# Tuning a nanobody against a C-X-C motif chemokine

How do you grip a surface that mixes an exposed strand, greasy side chains and flexible lysines? The strand offers backbone hydrogen bonds, the hydrophobic residues need a close fit, and any charge that gets covered needs a partner to replace the water it loses. That is the problem posed by this site on a mammalian C-X-C motif chemokine.

Target sequence: GPVAAVVRELRCVCLSTTPGVHPKMVTNLQVIAAGPQCSKVEVVASLKNGKEVCLDPEAPLIKKIVQKILDGYLPL

Starting nanobody: QVQLQESGGGLVQAGGSLRLSCAASGGTSNLFLMAWFRQAPGKAREFAAGIVWRTGSTDYEDSVKGRFTISRDNAKNTMYLQMNSLKPEDTAVYYCAAFVRLDTDDPSIFTLYLYWGKGTQVTVSS

This is the structural model for those sequences.
């Protein structure tokens, strides 16, 4: 299909990150592991207002979650 | 949907102790991580302590490390926060947070859904 013209480009989903997102506004987080397309872990937050934003992996909430995942002792 | 009920807040003198509980109910089969956040008057809600549900692995914000201990009882789906050596700056509404994991068709991607309790007030008098 038109979206399935698969070219494996080395690029990240997130162009930039949004600072200062309040935790109470986040409904879910999508965690994308590092791989051939992006050398860093990416975190996309869905907000209560329906918007999606990329979060800084070093933000306090995100840092703790990402650290636990990257330590490799969480079941995947 | 996960529902969270906090309890154990109250008024305590500086140097005292409190123990908070958060009971999780509903769709808890894929519970991934639980955490305590706190919100002081006029400030943003901030992470205080977290626990990975399956393994019991813990982490703490620097300002509470050594004074607060997070734990869980898997059988009761309940998380606890033992707060010792309390200081006036610990005064806040403490919120239970739960992260529920959903896998996707792509094994490199998963989703964490975030649920919040209503909060419990902790007041530490000087």
């Amino acid at each position: 299909g038109p979206v399935a013209a698969v070219v494996r480009e080395l690029r990240c989903v997130c162009l930039s990150t949004t600072p200062g997102v309040h935790p109470k506004m986040v409904t879910n987080l999508q965690v994308i592991a590092a791989g051939p397309q992006c050398s860093k872990v990416e975190v996309v937050a869905s907000l209560k207002n329906g918007k999606e934003v990329c979060l800084d992996p070093e933000a306090p909430l995100i840092k703790k979650i990402v650290q636990k995942i990257l330590d490799g002792y969480l079941p995947l | 949907q996960v529902q969270l009920q906090e309890s154990g807040g109250g008024l305590v003198q500086a140097g005292g102790s409190l123990r908070l509980s958060c009971a999780a109910s509903g769709g808890t089969s894929n519970l991934f991580l639980m955490a305590w956040f706190r919100q002081a008057p006029g400030k943003a809600r901030e992470f205080a302590a977290g626990i990975v549900w399956r393994t019991g692995s813990t982490d703490y914000e620097d300002s509470v490390k050594g004074r607060f201990t997070i734990s869980r009882d898997n059988a009761k789906n309940t998380m606890y926060l033992q707060m010792n050596s309390l200081k006036p700056e610990d005064t806040a509404v403490y919120y239970c947070a739960a992260f529920v994991r959903l896998d996707t068709d792509d094994p490199s991607i998963f989703t964490l859904y975030l649920y919040w309790g209503k909060g419990t007030q902790v007041t530490v008098s000087s």

All structures and binding effects here are predictions, with no measurements behind them. Numbering is sequential along each chain, not an antibody scheme. Each candidate is compared with its parent, the best design up to that point.

## Candidate 1: L33N, T58L, F99G

For L33N, T58L and F99G, predicted binding to the target is lower. In the parent, CDR3's F99 rests against target I65, CDR2's T58 makes a backbone hydrogen bond to target K68, and CDR1's L33 has no consistent contact. Glycine removes the ring, probably leaving a gap at I65. The candidate has no reliable pose, so that is only an inference.

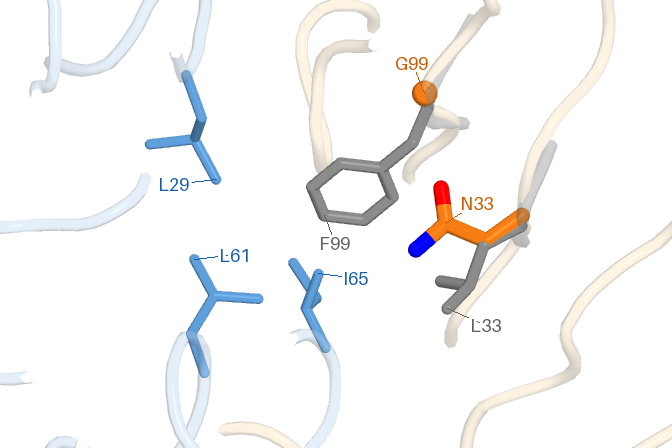
F99G and L33N, overlaid on the parent's pose near target L29, L61 and I65, with old side chains gray, new ones orange and target residues blue. Only one of the repeated predictions is pictured each time, with dashes for its possible hydrogen bonds; the text goes by what most predictions agree on, which may be fewer bonds.

## Candidate 2: F32Y, D59Q, I109L

As for F32Y, D59Q and I109L, the binder is expected to bind worse. D59 in CDR2 forms a salt bridge with target K64, which neutral glutamine cannot reproduce. I109 in CDR3 lies against target Q30 and I32, while F32 in CDR1 only grazes target I69. The lost charge is a suspect, but the new pose is too uncertain to check.

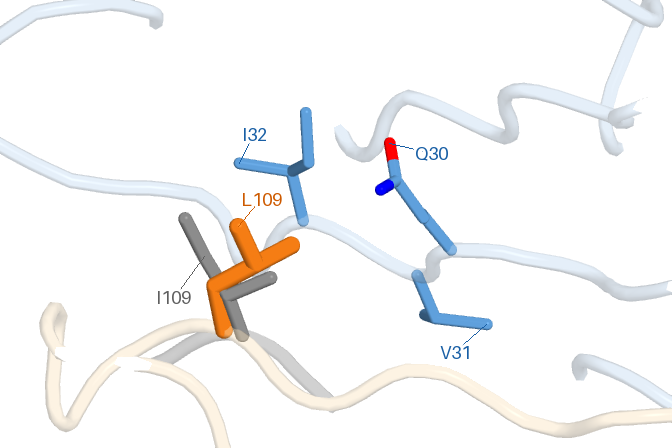
I109L beside target Q30, V31 and I32.

## Candidate 3: F99I, Y113F

With F99I and Y113F, the binder underperforms the parent in the prediction. Both CDR3 positions stay hydrophobic, yet no dependable pose emerges. Isoleucine may not fill the space F99 occupies against target I65, and phenylalanine drops the hydroxyl from Y113, which lies on target N28. Either could matter.

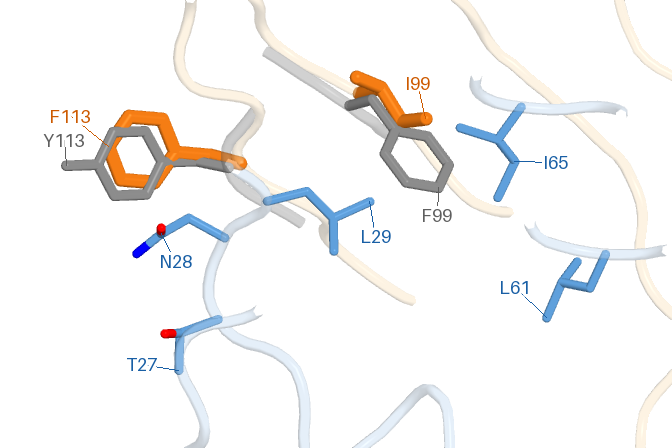
Y113F and F99I with target T27, N28, L29, L61 and I65.

## Candidate 4: S57Y, D59S, F99I

Assuming the binder acquires S57Y, D59S and F99I, the complex is predicted to be less stable. The parent's CDR2 engages the target's helical lysines, with S57 hydrogen bonding to K68 and D59 pairing with K64. Tyrosine is much bulkier than serine, and serine lacks aspartate's charge. With F99 also changed and the pose unresolved, the causes cannot be separated.

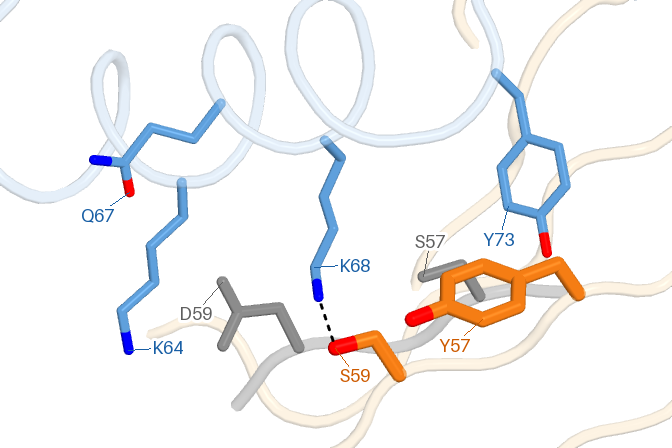
D59S and S57Y near target K64, Q67, K68 and Y73.

## Candidate 5: D59G, R101P

Predicted binding after D59G and R101P is weaker. Glycine removes the side chain that pairs with target K64. Proline replaces a CDR3 arginine that leans on target L76, and it also restricts the loop's backbone. Both are plausible costs, though there is no trustworthy pose to confirm either.

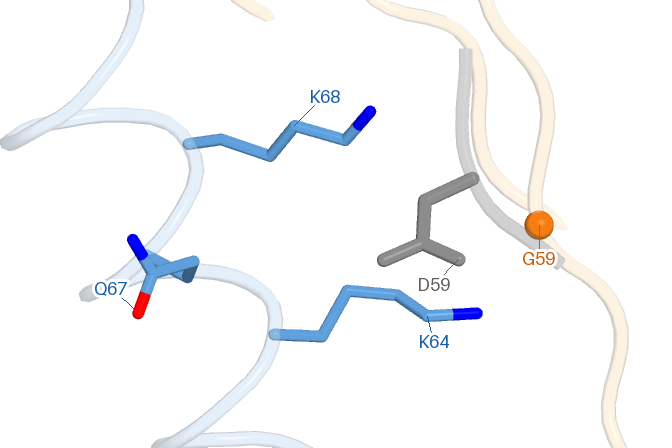
D59G with target K64, Q67 and K68.

## Candidate 6: S57T, R101K

For S57T and R101K, computed binding is about steady. T57 only brushes target K68, where serine made a hydrogen bond. K101 lies against target Y73, whereas arginine touched L76, and the binder's F32 also picks up Y73. The new packing may offset the lost bond, or these contacts may matter little. The parent stays.

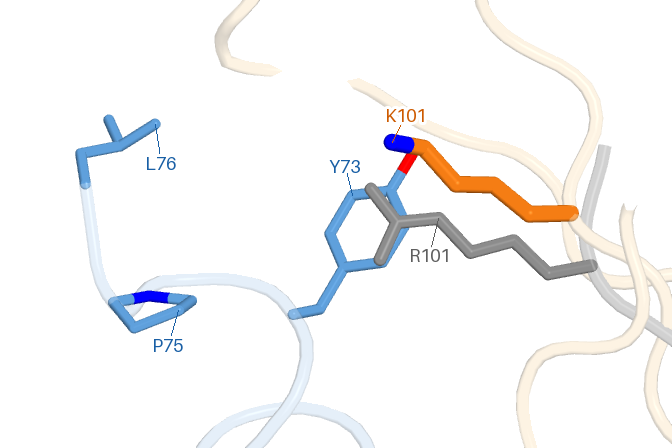
R101K near target Y73, P75 and L76.

## Candidate 7: F99W, F110Y

As for F99W and F110Y, the binder ends up binding worse in the model. F110 in CDR3 pairs its backbone with target V31 and sets its ring against V31 and I69. A hydroxyl may be costly among those nonpolar residues, and tryptophan at 99 may be too large beside target I65. The pose is unreliable, so both ideas remain tentative.

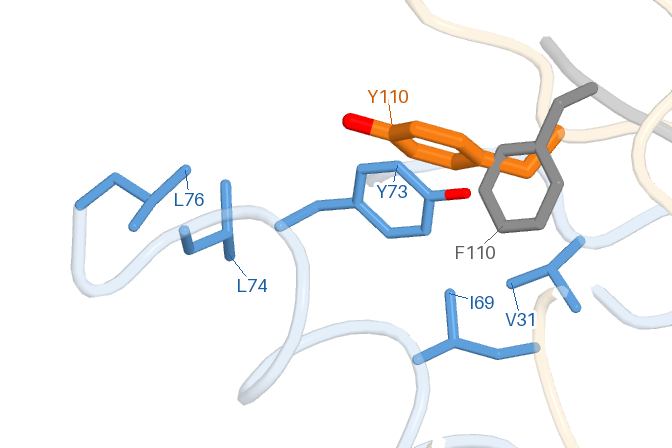
F110Y among target V31, I69, Y73, L74 and L76.

## Candidate 8: F99Y, S108N, L114F

Carrying F99Y, S108N and L114F, the binder is predicted to underperform the parent, and its placement is uncertain. S108 and L114 bracket the stretch of CDR3 that runs along the target's strand, making backbone bonds to A33 and T27 respectively. L114 also touches target V26. Larger side chains could disturb that alignment, while F99Y brings a polar group toward target I65.

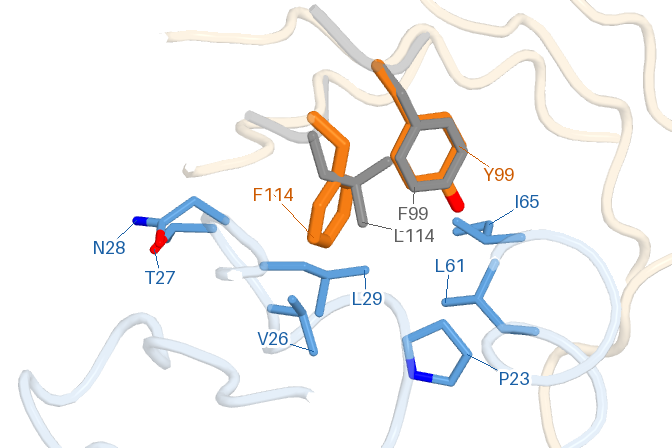
L114F and F99Y, overlaid on the parent's pose, with target P23, V26, T27, N28, L29, L61 and I65.

## Candidate 9: T58Y, I109M, L112M

Assuming T58Y, I109M and L112M, the modelled complex is less stable and has no well-defined pose. The parent's T58 and L112 use their backbones to bond to target K68 and L29, and the new residues could in principle do the same. Flexible methionine may fit target Q30 and I32 less well than I109 does, but the contacts offer no clear explanation.

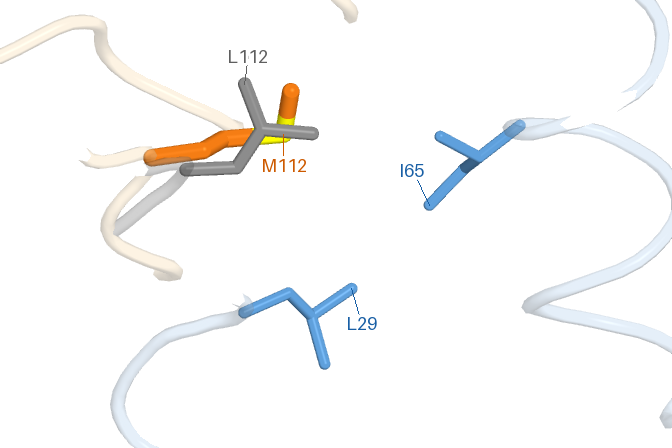
L112M, overlaid on the parent's pose, beside target L29 and I65.

## Candidate 10: R54W, S108D

Binding after R54W and S108D is expected to be weaker. R54 in CDR2 only skims target P75, and S108 bonds to target A33 through its backbone. Together the mutations make the binder more negative and add a large ring at the edge of the site. No convincing pose results, and the old contacts do not reveal why.

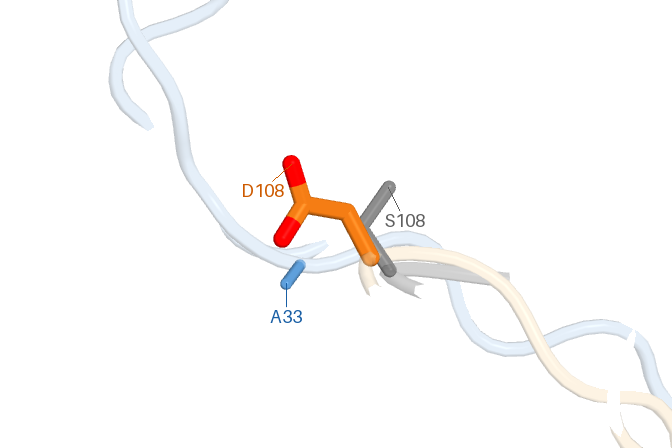
S108D next to target A33.

## Candidate 11: D59E, S108R, L114K

For D59E, S108R and L114K, predicted binding is lower, with no clear pose. Glutamate keeps the charge that faces target K64 but holds it farther out, so reach may matter as well as charge. Lysine at 114 puts a charge where leucine meets nonpolar target V26, and arginine adds bulk at 108, near target A33.

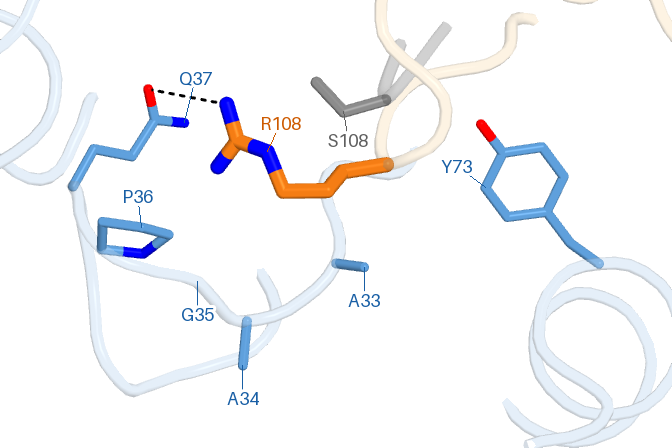
S108R with target A33, A34, G35, P36, Q37 and Y73.

## Candidate 12: L33M, V52T, D103P

As for L33M, V52T and D103P, the binder is predicted to bind far better. The direct changes are modest. M33 just reaches target I65, T52 in CDR2 lies against target K68 as valine did, and position 103 in CDR3 still has no lasting contact.

More happens around them. The binder's F32 now packs against target K68 and Y73, and R54 hydrogen bonds to the backbone of target G72. Meanwhile F110 loses its packing on target V31, and T111 leaves target N28. Proline may stiffen CDR3, and threonine may suit a neighboring lysine better than valine does, but no mutation can be credited alone. All three are carried into the new parent.

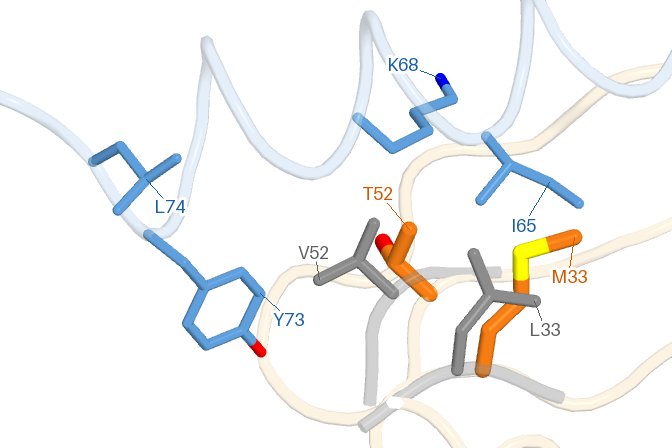
V52T and L33M near target I65, K68, Y73 and L74.

## Candidate 13: S108L, L114P

With S108L and L114P, the binder falls far below the new parent in predicted binding and has no reliable pose. L114 packs against target V26 and L29 and pairs its backbone with T27. Proline has no amide hydrogen to donate and fits poorly in a strand, so it could break that pairing. Leucine also adds bulk at 108, by target A33.

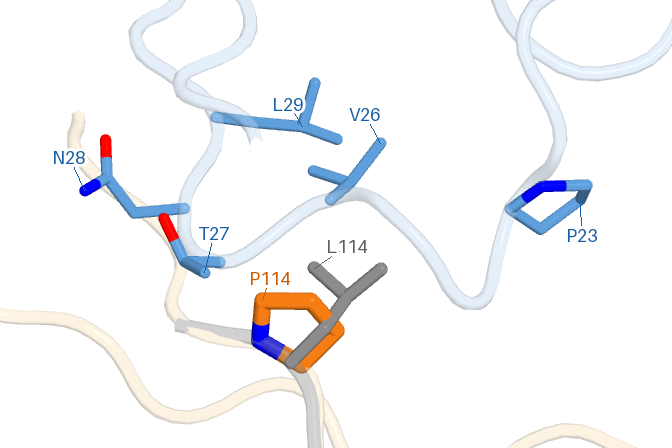
L114P with target P23, V26, T27, N28 and L29.

## Candidate 14: F99G, F110P, Y113L

Assuming the binder acquires F99G, F110P and Y113L, the complex is expected to be much less stable. These mutations strip CDR3 of the rings that cover target I65 (F99), I69 and Y73 (F110), and N28 (Y113). Proline also threatens the backbone bond to target V31. The pose is unresolved, but lost packing and disrupted strand pairing are both likely contributors.

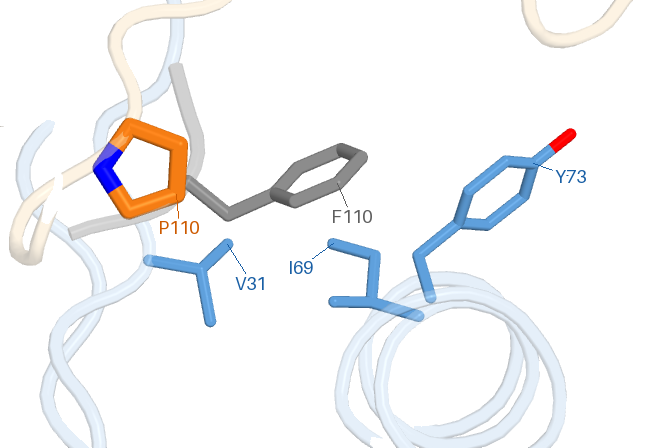
F110P, overlaid on the parent's pose, near target V31, I69 and Y73.

## Candidate 15: R54W, R101L, T111W

Computed binding after R54W, R101L and T111W is much weaker. In this parent, R54 bonds to the backbone of target G72 and lies against Y73, an arrangement that rigid tryptophan may not reproduce. R101 hardly touches Y73. T111 in CDR3 sits against target Q30, where tryptophan could be too big. Without a credible pose, the cause stays open.

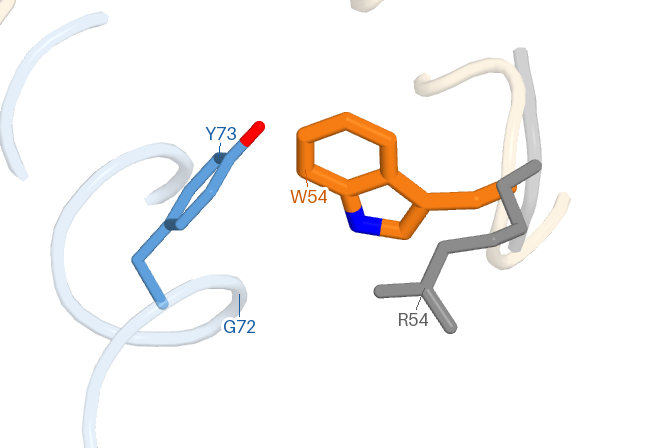
R54W beside target G72 and Y73.

## Candidate 16: T58R, T111L

For T58R and T111L, predicted binding is higher. R58 only grazes target K68, as threonine does in this parent. L111 packs against target N28, whereas T111 touched Q30, and the binder's M33 now settles against target I65. Leucine may offer useful nonpolar surface without tryptophan's bulk, though its effect cannot be separated from that of T58R. Both mutations are kept.

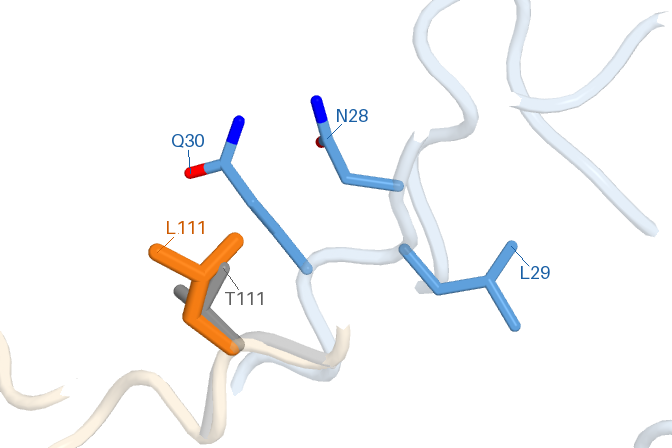
T111L with target N28, L29 and Q30.

## The resulting design

Candidate 16 is the best overall, combining L33M, V52T, T58R, D103P and T111L. Its predicted binding is far better than the starting nanobody's, and its interface is modelled with confidence.

Final sequence: QVQLQESGGGLVQAGGSLRLSCAASGGTSNLFMMAWFRQAPGKAREFAAGITWRTGSRDYEDSVKGRFTISRDNAKNTMYLQMNSLKPEDTAVYYCAAFVRLPTDDPSIFLLYLYWGKGTQVTVSS

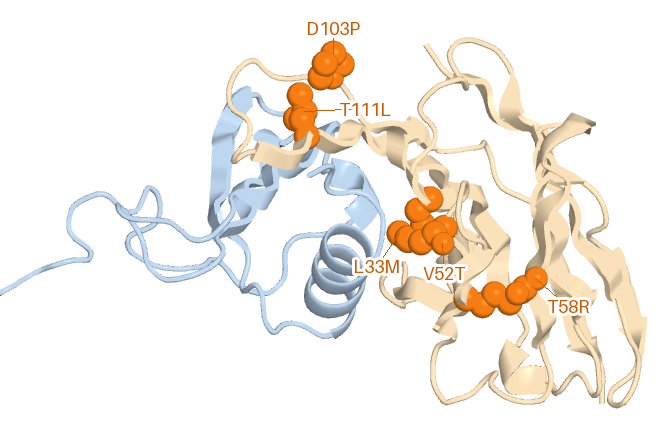
The whole final complex, with the target pale blue, the binder pale orange and side chains that differ from the start as orange spheres.

## What this target wants from a binder

The predictions favor a CDR3 that pairs along the target's strand, with binder S108, F110, L112 and L114 making backbone bonds to A33, V31, L29 and T27. The favored side chains there are small at 108, aliphatic at 109, 111, 112 and 114, and aromatic at 110 and 113.

On the target's helix, they favor nonpolar cover: binder F99 and M33 on I65, and F32 and F110 on I69 and nearby Y73. Framework F37, F47, R45 and W116, never varied here, cover the patch formed by target P23, K24 and L61.

For CDR2, the favored arrangement is polar. Binder D59 pairs with target K64 and K68, small hydroxyl residues at 52 and 57 sit by K68, and R54 reaches the G72 backbone. Proline at 103, away from the contacts, belongs to the favored set too.

The predictions argue against proline in the pairing strand, tryptophan at 54 or 111, and replacing F99, D59, S108, F110 or L114. Every candidate changes several residues at once, so these preferences are inferences from combinations.